Changes to an antibody Fv against an acyl carrier protein

The starting design was an antibody Fv modelled against a mostly helical face of an acyl carrier protein from Streptosporangiaceae. Nothing was measured in a lab: every structure was predicted, and every effect was judged by computation.

Target: MSSEARADQDVRARIRSIILQVAPNPEGVRASETRLIEDLGYHSLALLELGFTMEDEFDLPPLDQAQVQHITTVEEVEDLVLDLLRASAEG

Starting design: VH: QVQLQESGPGLVKPSETLSVTCTVSGGSIIEWKVFWGWIRQPPGKGLEWIGSIYGTDSTNYNPSLKSRVTISVDTSKNQFSLKLSSVTAADTAVYYCARIEVTYDKSIPRGLIFTVDHWGQGTLVTVSS VL: DIQMTQSPSTLSASVGDSVTITCRASQSIYNALAWYQQKPGKAPKLLIYKASTLQSGVPSRFSGSGSGTEFTLTISSLQPDDFATYYCQQQLTVDLTFGQGTKLEIK

Predicted structure:
Amino acid sequence: MSSEARADQDVRARIRSIILQVAPNPEGVRASETRLIEDLGYHSLALLELGFTMEDEFDLPPLDQAQVQHITTVEEVEDLVLDLLRASAEG
Amino acid sequence: QVQLQESGPGLVKPSETLSVTCTVSGGSIIEWKVFWGWIRQPPGKGLEWIGSIYGTDSTNYNPSLKSRVTISVDTSKNQFSLKLSSVTAADTAVYYCARIEVTYDKSIPRGLIFTVDHWGQGTLVTVSS
Amino acid sequence: DIQMTQSPSTLSASVGDSVTITCRASQSIYNALAWYQQKPGKAPKLLIYKASTLQSGVPSRFSGSGSGTEFTLTISSLQPDDFATYYCQQQLTVDLTFGQGTKLEIK
């Protein structure tokens, strides 16, 4: 396993931990594809709190509507944050 | 330019339900980092926050009013509404709808900053027999 | 449960004067304080947020300062348009809390 692949897996694990800490119903986590609303009980305010937590934890620029409006699963949150971290590192 | 316009009956009888609707133009009522709120002002008195909603489902209510208040969103009309049940003369006030923007401030530990950046013009609702 | 107290309740001044209005919070709110201006029959208008940041379009004769529990709004060189009621609001929680207001009257 390359060092970049391990670093990505470490970041994904950290993101998952935070998602479960913010989640209204963390026991709804599944072995595969976990949905923020349907499985973890995220309502609109919890999704907002998650967004601010990701911004703070990973030093992201403020997230906007276009970036977040299609996100429904834990993996999609991970993908968004990793994409933003890669864009920042390339600069 | 975001604009807020209140509409409502103007006169409500005691013990009935007060209902006011805010129509939002120049922006979506479902907006990331924006709460929509109701604030009232009895004639000659100060401002009292009634409650706010984020999205369609995340409400917060003033504890002194919580048992009588419902705030809801109609996304198809780009509107949000206040219902206040069991009114008395003490509920006579100008009712304002409000846009509340939320930002993060690193100088405050996990600090969210709530700012009312737009107000409707206000509508007077009088509770009288 | 954050209480906001303004002083004075009423302030009389002349055009050209400089005035200061004080707002106190019952607990530290850091820099999370907004100021609003309200003229009779009109909605409040945001002047200042985060204690000292002027809202776009607000004249520079308005300034805010303070942190923690004590905050001030200063209006230098008063204009006729500045005679209004002023409210502070703590910005730290979703449960918005306003001061009771300070009415600035022409002397």

Numbering is sequential along each chain. Binder residues carry a chain label, VH or VL, and target residues carry none.

The modelled contacts came from VH rather than VL. In CDR-H1, VH W32 lay against target L47, L48, G51, D64, Q65 and V68 and hydrogen-bonded to the L63 backbone. VH K33 reached across L48 and F52 to form a salt bridge with E55, while VH F35 touched L48. In CDR-H2, VH Y54, VH D57 and VH S58 gathered around S44 and L45. CDR-H3 covered F52 with VH V102, VH Y104 and VH L112, and VH K106 paired with D59. This design was the first parent, the best design so far against which a mutant was compared.

Mutant 1. VH Y54V in CDR-H2 with VH Y104I in CDR-H3 was predicted to be harmless, and the parent stayed. The valine kept S44 and L45 but no longer reached L48. The isoleucine still lay against F52 and D56, without the tyrosine's hydrogen bond to D56. Smaller nonpolar side chains apparently preserved enough of the fit.

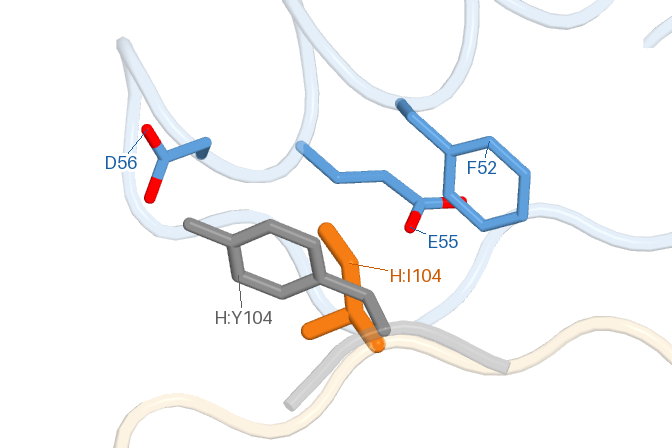
VH Y104I is shown with the old side chain in gray, the new one in orange, and target F52, E55 and D56 in blue. Dashes in these pictures mark polar contacts in a single prediction; a bond that most other predictions lack is treated as absent in the text.

Mutant 2. VH T103I in CDR-H3 left predicted binding about the same and was not kept. The threonine had only grazed F52, and the isoleucine made no lasting contact, so the added nonpolar surface probably went unused.

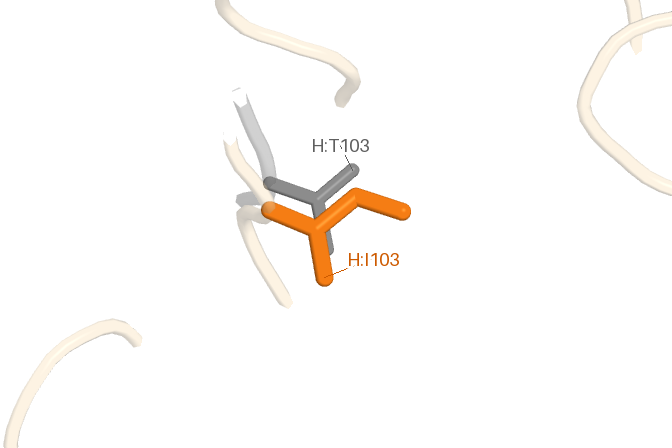
VH T103I is shown with no target residue near enough to draw.

Mutant 3. VH V102N in CDR-H3 was predicted to bind about as tightly as the parent, which was retained. Asparagine rested against F52 as valine had, suggesting that this contact could accept a polar side chain of similar size.

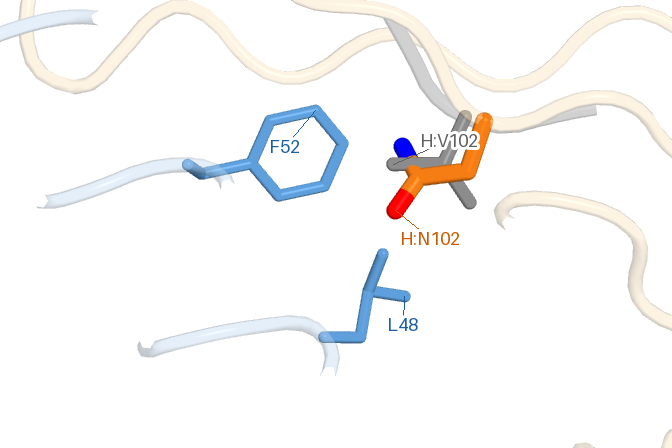
VH V102N is shown beside target L48 and F52.

Mutant 4. VH I30Y in CDR-H1 was predicted to be harmful and was dropped. Both isoleucine and the larger tyrosine merely brushed Q65, so the contacts did not explain the loss.

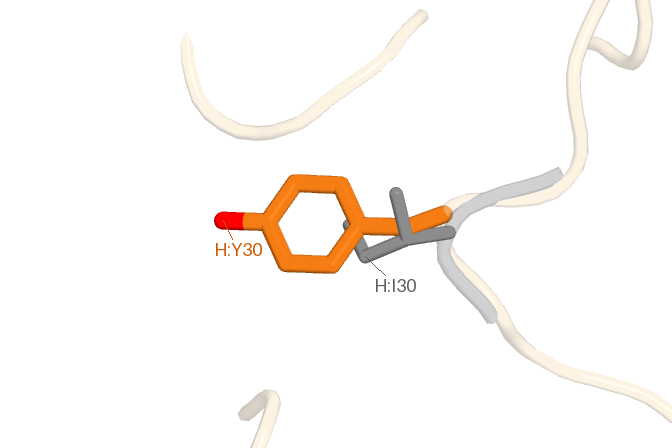
VH I30Y appears without target residues, none being close enough to draw.

Mutant 5. VH K33M in CDR-H1 with VH R110N in CDR-H3 was predicted to bind far more weakly, and the pair was discarded. The lysine had contacted L48 and F52, paired with E55 and hydrogen-bonded to the L63 backbone, whereas the arginine had no stable partner. The mutant could not be placed reliably on the target, leaving its contacts unknown. Both changes removed a positive charge, but neither could be blamed alone.

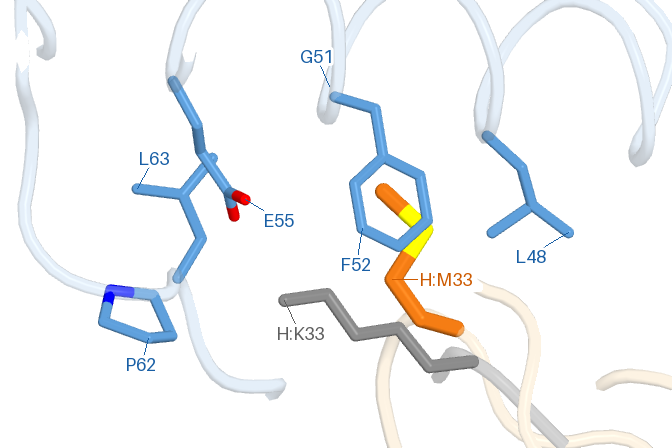
VH K33M is shown with target L48, F52, E55 and L63 among its neighbours.

Mutant 6. VH V102A in CDR-H3 was predicted to be harmless, without displacing the parent. Even alanine maintained contact with F52. Together with the asparagine result, this implied that valine's branched shape mattered little here.

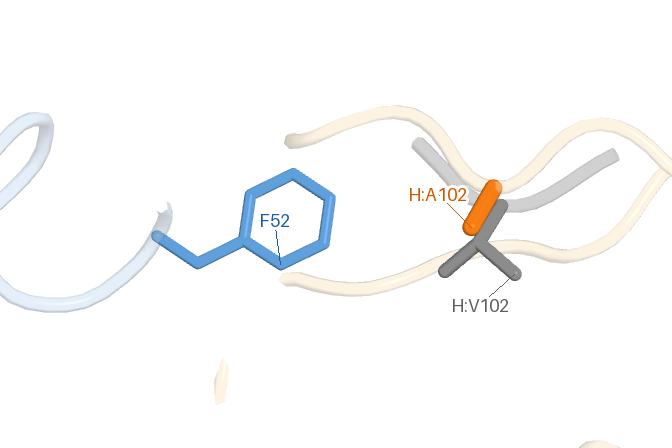
VH V102A is shown next to target F52.

Mutant 7. VH E31R in CDR-H1 with VH V116I in CDR-H3 made no appreciable difference to predicted binding, and neither was carried forward. VH position 31 only skimmed Q65 with either charge, and VH position 116 had no steady hold on the target before or after. Both were probably too peripheral to matter.

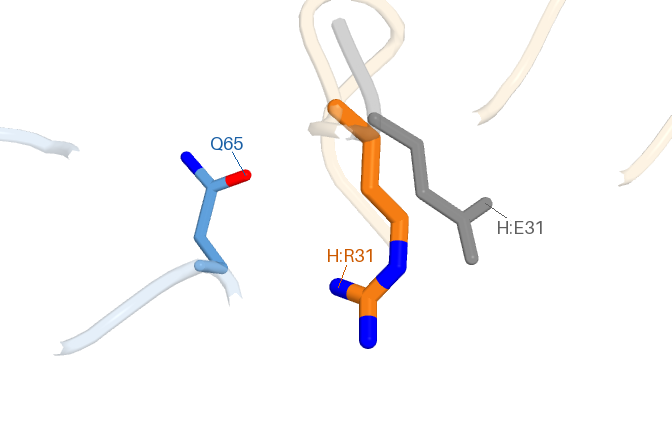
VH E31R is shown near target Q65.

Mutant 8. VH R110F in CDR-H3 was predicted to be neutral, so the parent remained. Neither arginine nor phenylalanine engaged the target consistently. In this pose, the positive charge appeared dispensable.

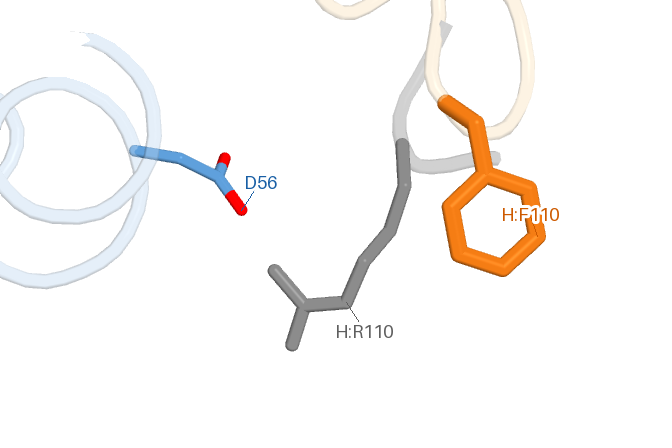
VH R110F is shown with target D56.

Mutant 9. VH S58L in CDR-H2 with VH Y104I in CDR-H3 was predicted to bind more weakly and was set aside. The serine had touched L45 and hydrogen-bonded to its backbone, while leucine simply leaned on S44. VH I104 kept F52 but lost D56. Elsewhere, the hydrogen bonds from VH D57 to S44 and from VH K33 to L63 disappeared, although new contacts formed, including a VH K106 salt bridge to D56. Since VH Y104I had been tolerated in mutant 1, a bulky nonpolar residue beside S44 was the likelier problem, but it was never tested alone.

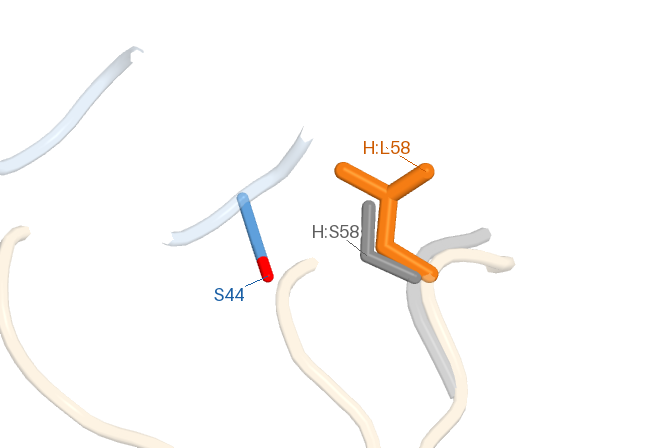
VH S58L is shown beside target S44, with the old binder laid onto the new pose.

Mutant 10. VH W32K in CDR-H1 was predicted to be harmless but was not adopted. The tryptophan's broad contact, spanning L47, L48 and V68, shrank to packing and a hydrogen bond with Q65 alone. The pose shifted: VH Y54 left S44 and L45, while VH S58 bonded to S44, VH K106 met D56 and VH R110 met E49. These gains may have offset the missing ring, so the result did not show that the tryptophan had been idle.

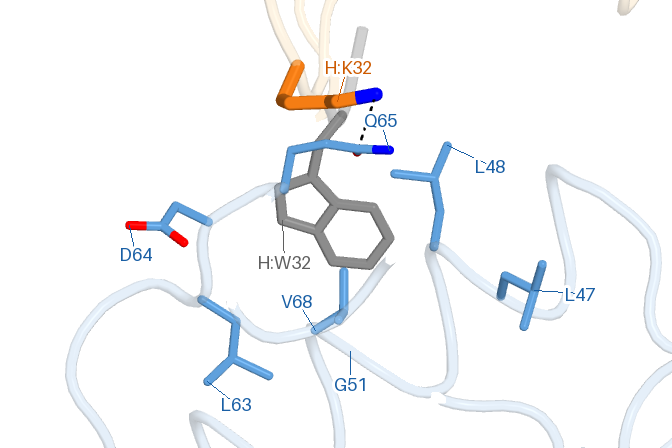
VH W32K is shown among target L47, L48, G51, L63, D64, Q65 and V68.

Mutant 11. VH K33G in CDR-H1 with VH G55Q in CDR-H2 was predicted to bind more tightly and became the parent. VH G33 gave up the lysine's E55 salt bridge, L63 hydrogen bond and F52 contact, and scarcely reached L48. VH Q55 hydrogen-bonded to Q65, whereas the glycine it replaced had only brushed S44. The pose moved, bringing VH I30 onto Q65 and letting VH S58 bond to S44. VH W32 left G51 and exchanged its L63 hydrogen bond for packing. The new amide, the room freed by removing lysine, or both could have produced the gain.

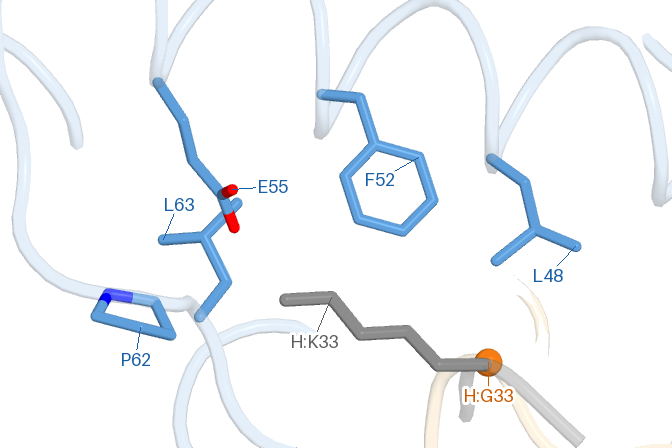
VH K33G is shown with target L48, F52, E55, P62 and L63.

Mutant 12. VH Q55L in CDR-H2 was predicted to be harmful, and glutamine stayed. Leucine still touched Q65, but its side chain could not form the hydrogen bond. VH I30 also lost Q65, and VH W32 slipped from L47 and L63 toward G51. This suggested that the glutamine's bond helped seat the neighbouring CDR-H1 loop in a way that similar bulk could not.

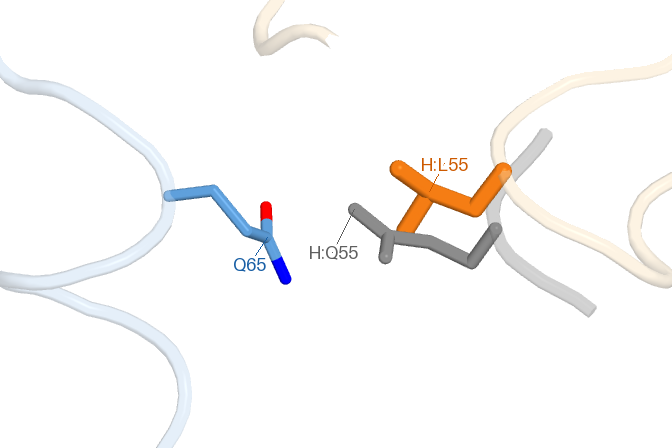
VH Q55L is shown beside target Q65.

Mutant 13. VH K106Y in CDR-H3 was predicted to bind about as well as the parent and was not kept. In this parent the lysine formed a salt bridge with D56. Tyrosine instead lay against D56 and hydrogen-bonded to the F52 backbone, apparently an even trade.

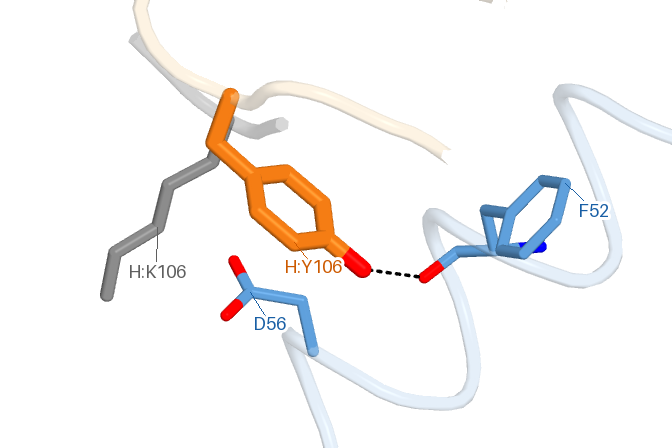
VH K106Y is shown with target F52 and D56.

Mutant 14. VH Y104W in CDR-H3 was predicted to be helpful and was carried forward. In the current pose the tyrosine had rested on F52 alone, while tryptophan covered both F52 and E49. The larger ring probably buried more of the helix surface.

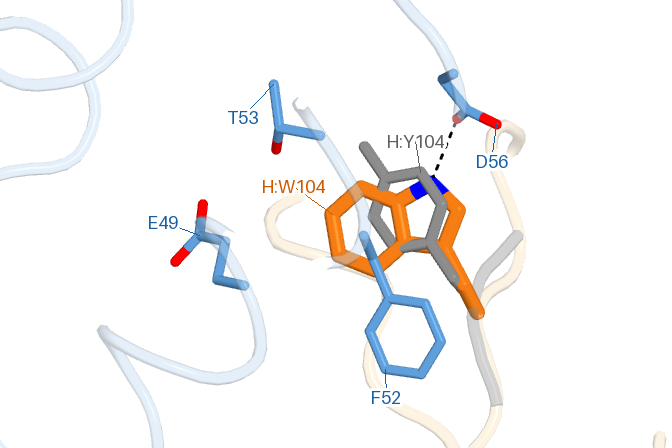
VH Y104W is shown against target E49, F52, T53 and D56.

Mutant 15. With VH R110G in CDR-H3, the Fv was predicted to bind more weakly, so the parent stood. By now the arginine lay along E49 and formed a salt bridge with it, and glycine supplied neither interaction. VH W104 also lost E49 and VH F35 lost L48, despite some new CDR-H2 contacts. Compared with mutant 8, the arginine seemed to matter once it had an acidic partner, though glycine might also have loosened the loop.

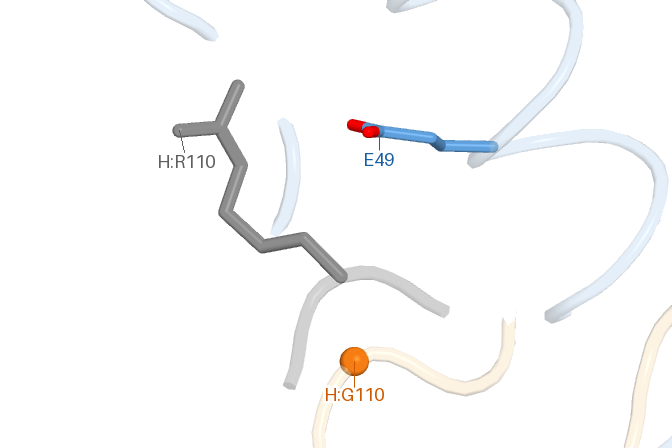
VH R110G is shown near target E49.

Mutant 16. VH S58D in CDR-H2 was predicted to bind more tightly and became the parent. Aspartate hydrogen-bonded to S44, as serine had. VH W104 moved its contact from E49 to D56, and VH K106 stopped packing against D56 while keeping the salt bridge. A carboxylate may have accepted a stronger hydrogen bond than a hydroxyl, but the contacts alone did not settle the cause.

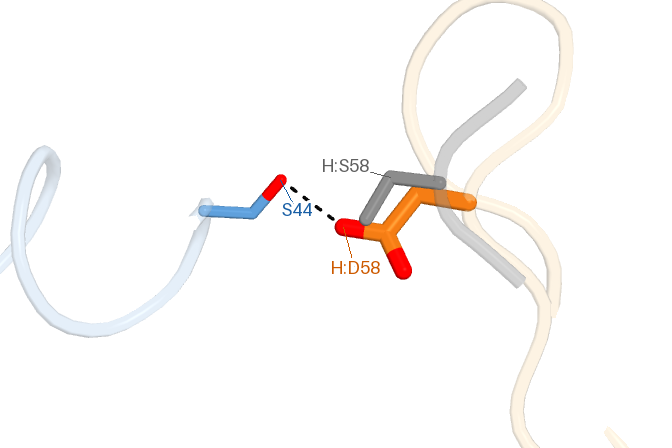
VH S58D is shown next to target S44.

Mutant 16 was the best design overall, carrying VH K33G, VH G55Q, VH S58D and VH Y104W with VL unchanged. It was predicted to bind far more tightly than the starting design, and its interface was modelled with confidence.

Final design: VH: QVQLQESGPGLVKPSETLSVTCTVSGGSIIEWGVFWGWIRQPPGKGLEWIGSIYQTDDTNYNPSLKSRVTISVDTSKNQFSLKLSSVTAADTAVYYCARIEVTWDKSIPRGLIFTVDHWGQGTLVTVSS VL: DIQMTQSPSTLSASVGDSVTITCRASQSIYNALAWYQQKPGKAPKLLIYKASTLQSGVPSRFSGSGSGTEFTLTISSLQPDDFATYYCQQQLTVDLTFGQGTKLEIK

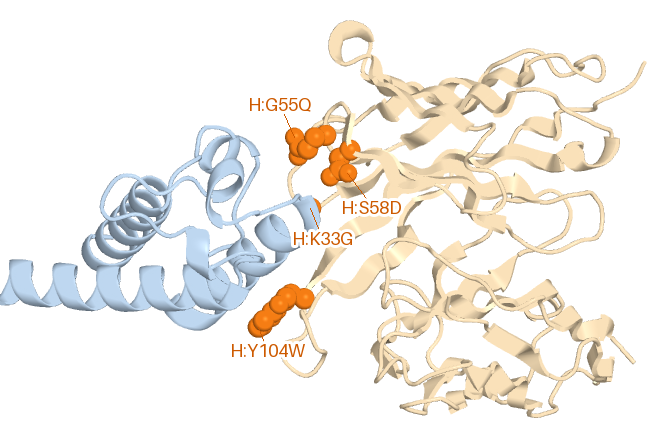
The whole final complex is shown with the target in pale blue, the binder in pale orange, and the side chains that differ from the start as orange spheres.

For this target, the predictions favored a nonpolar cover over L45, L48 and F52, edged with matched polar partners. VH F35, VH Y54, VH L112 and VH F114 supplied much of that cover, and a large aromatic at VH 104 did best over F52. VH W32 extended it toward L63 and V68, although lysine was tolerated there in the starting design, with a shift in pose. At the edges, the preferred residues were glutamine at VH 55 for Q65, aspartate at VH 58 for S44, and arginine at VH 110 once E49 was within reach. Glycine at VH 33 was favored together with VH Q55 but was never tested separately. VH 102 accepted small or polar side chains, and VH 106 could meet D56 with lysine or tyrosine.

The predictions argued against tyrosine at VH 30, leucine at VH 55 and glycine at VH 110. They also disfavored VH S58L combined with VH Y104I and, most strongly, VH K33M combined with VH R110N.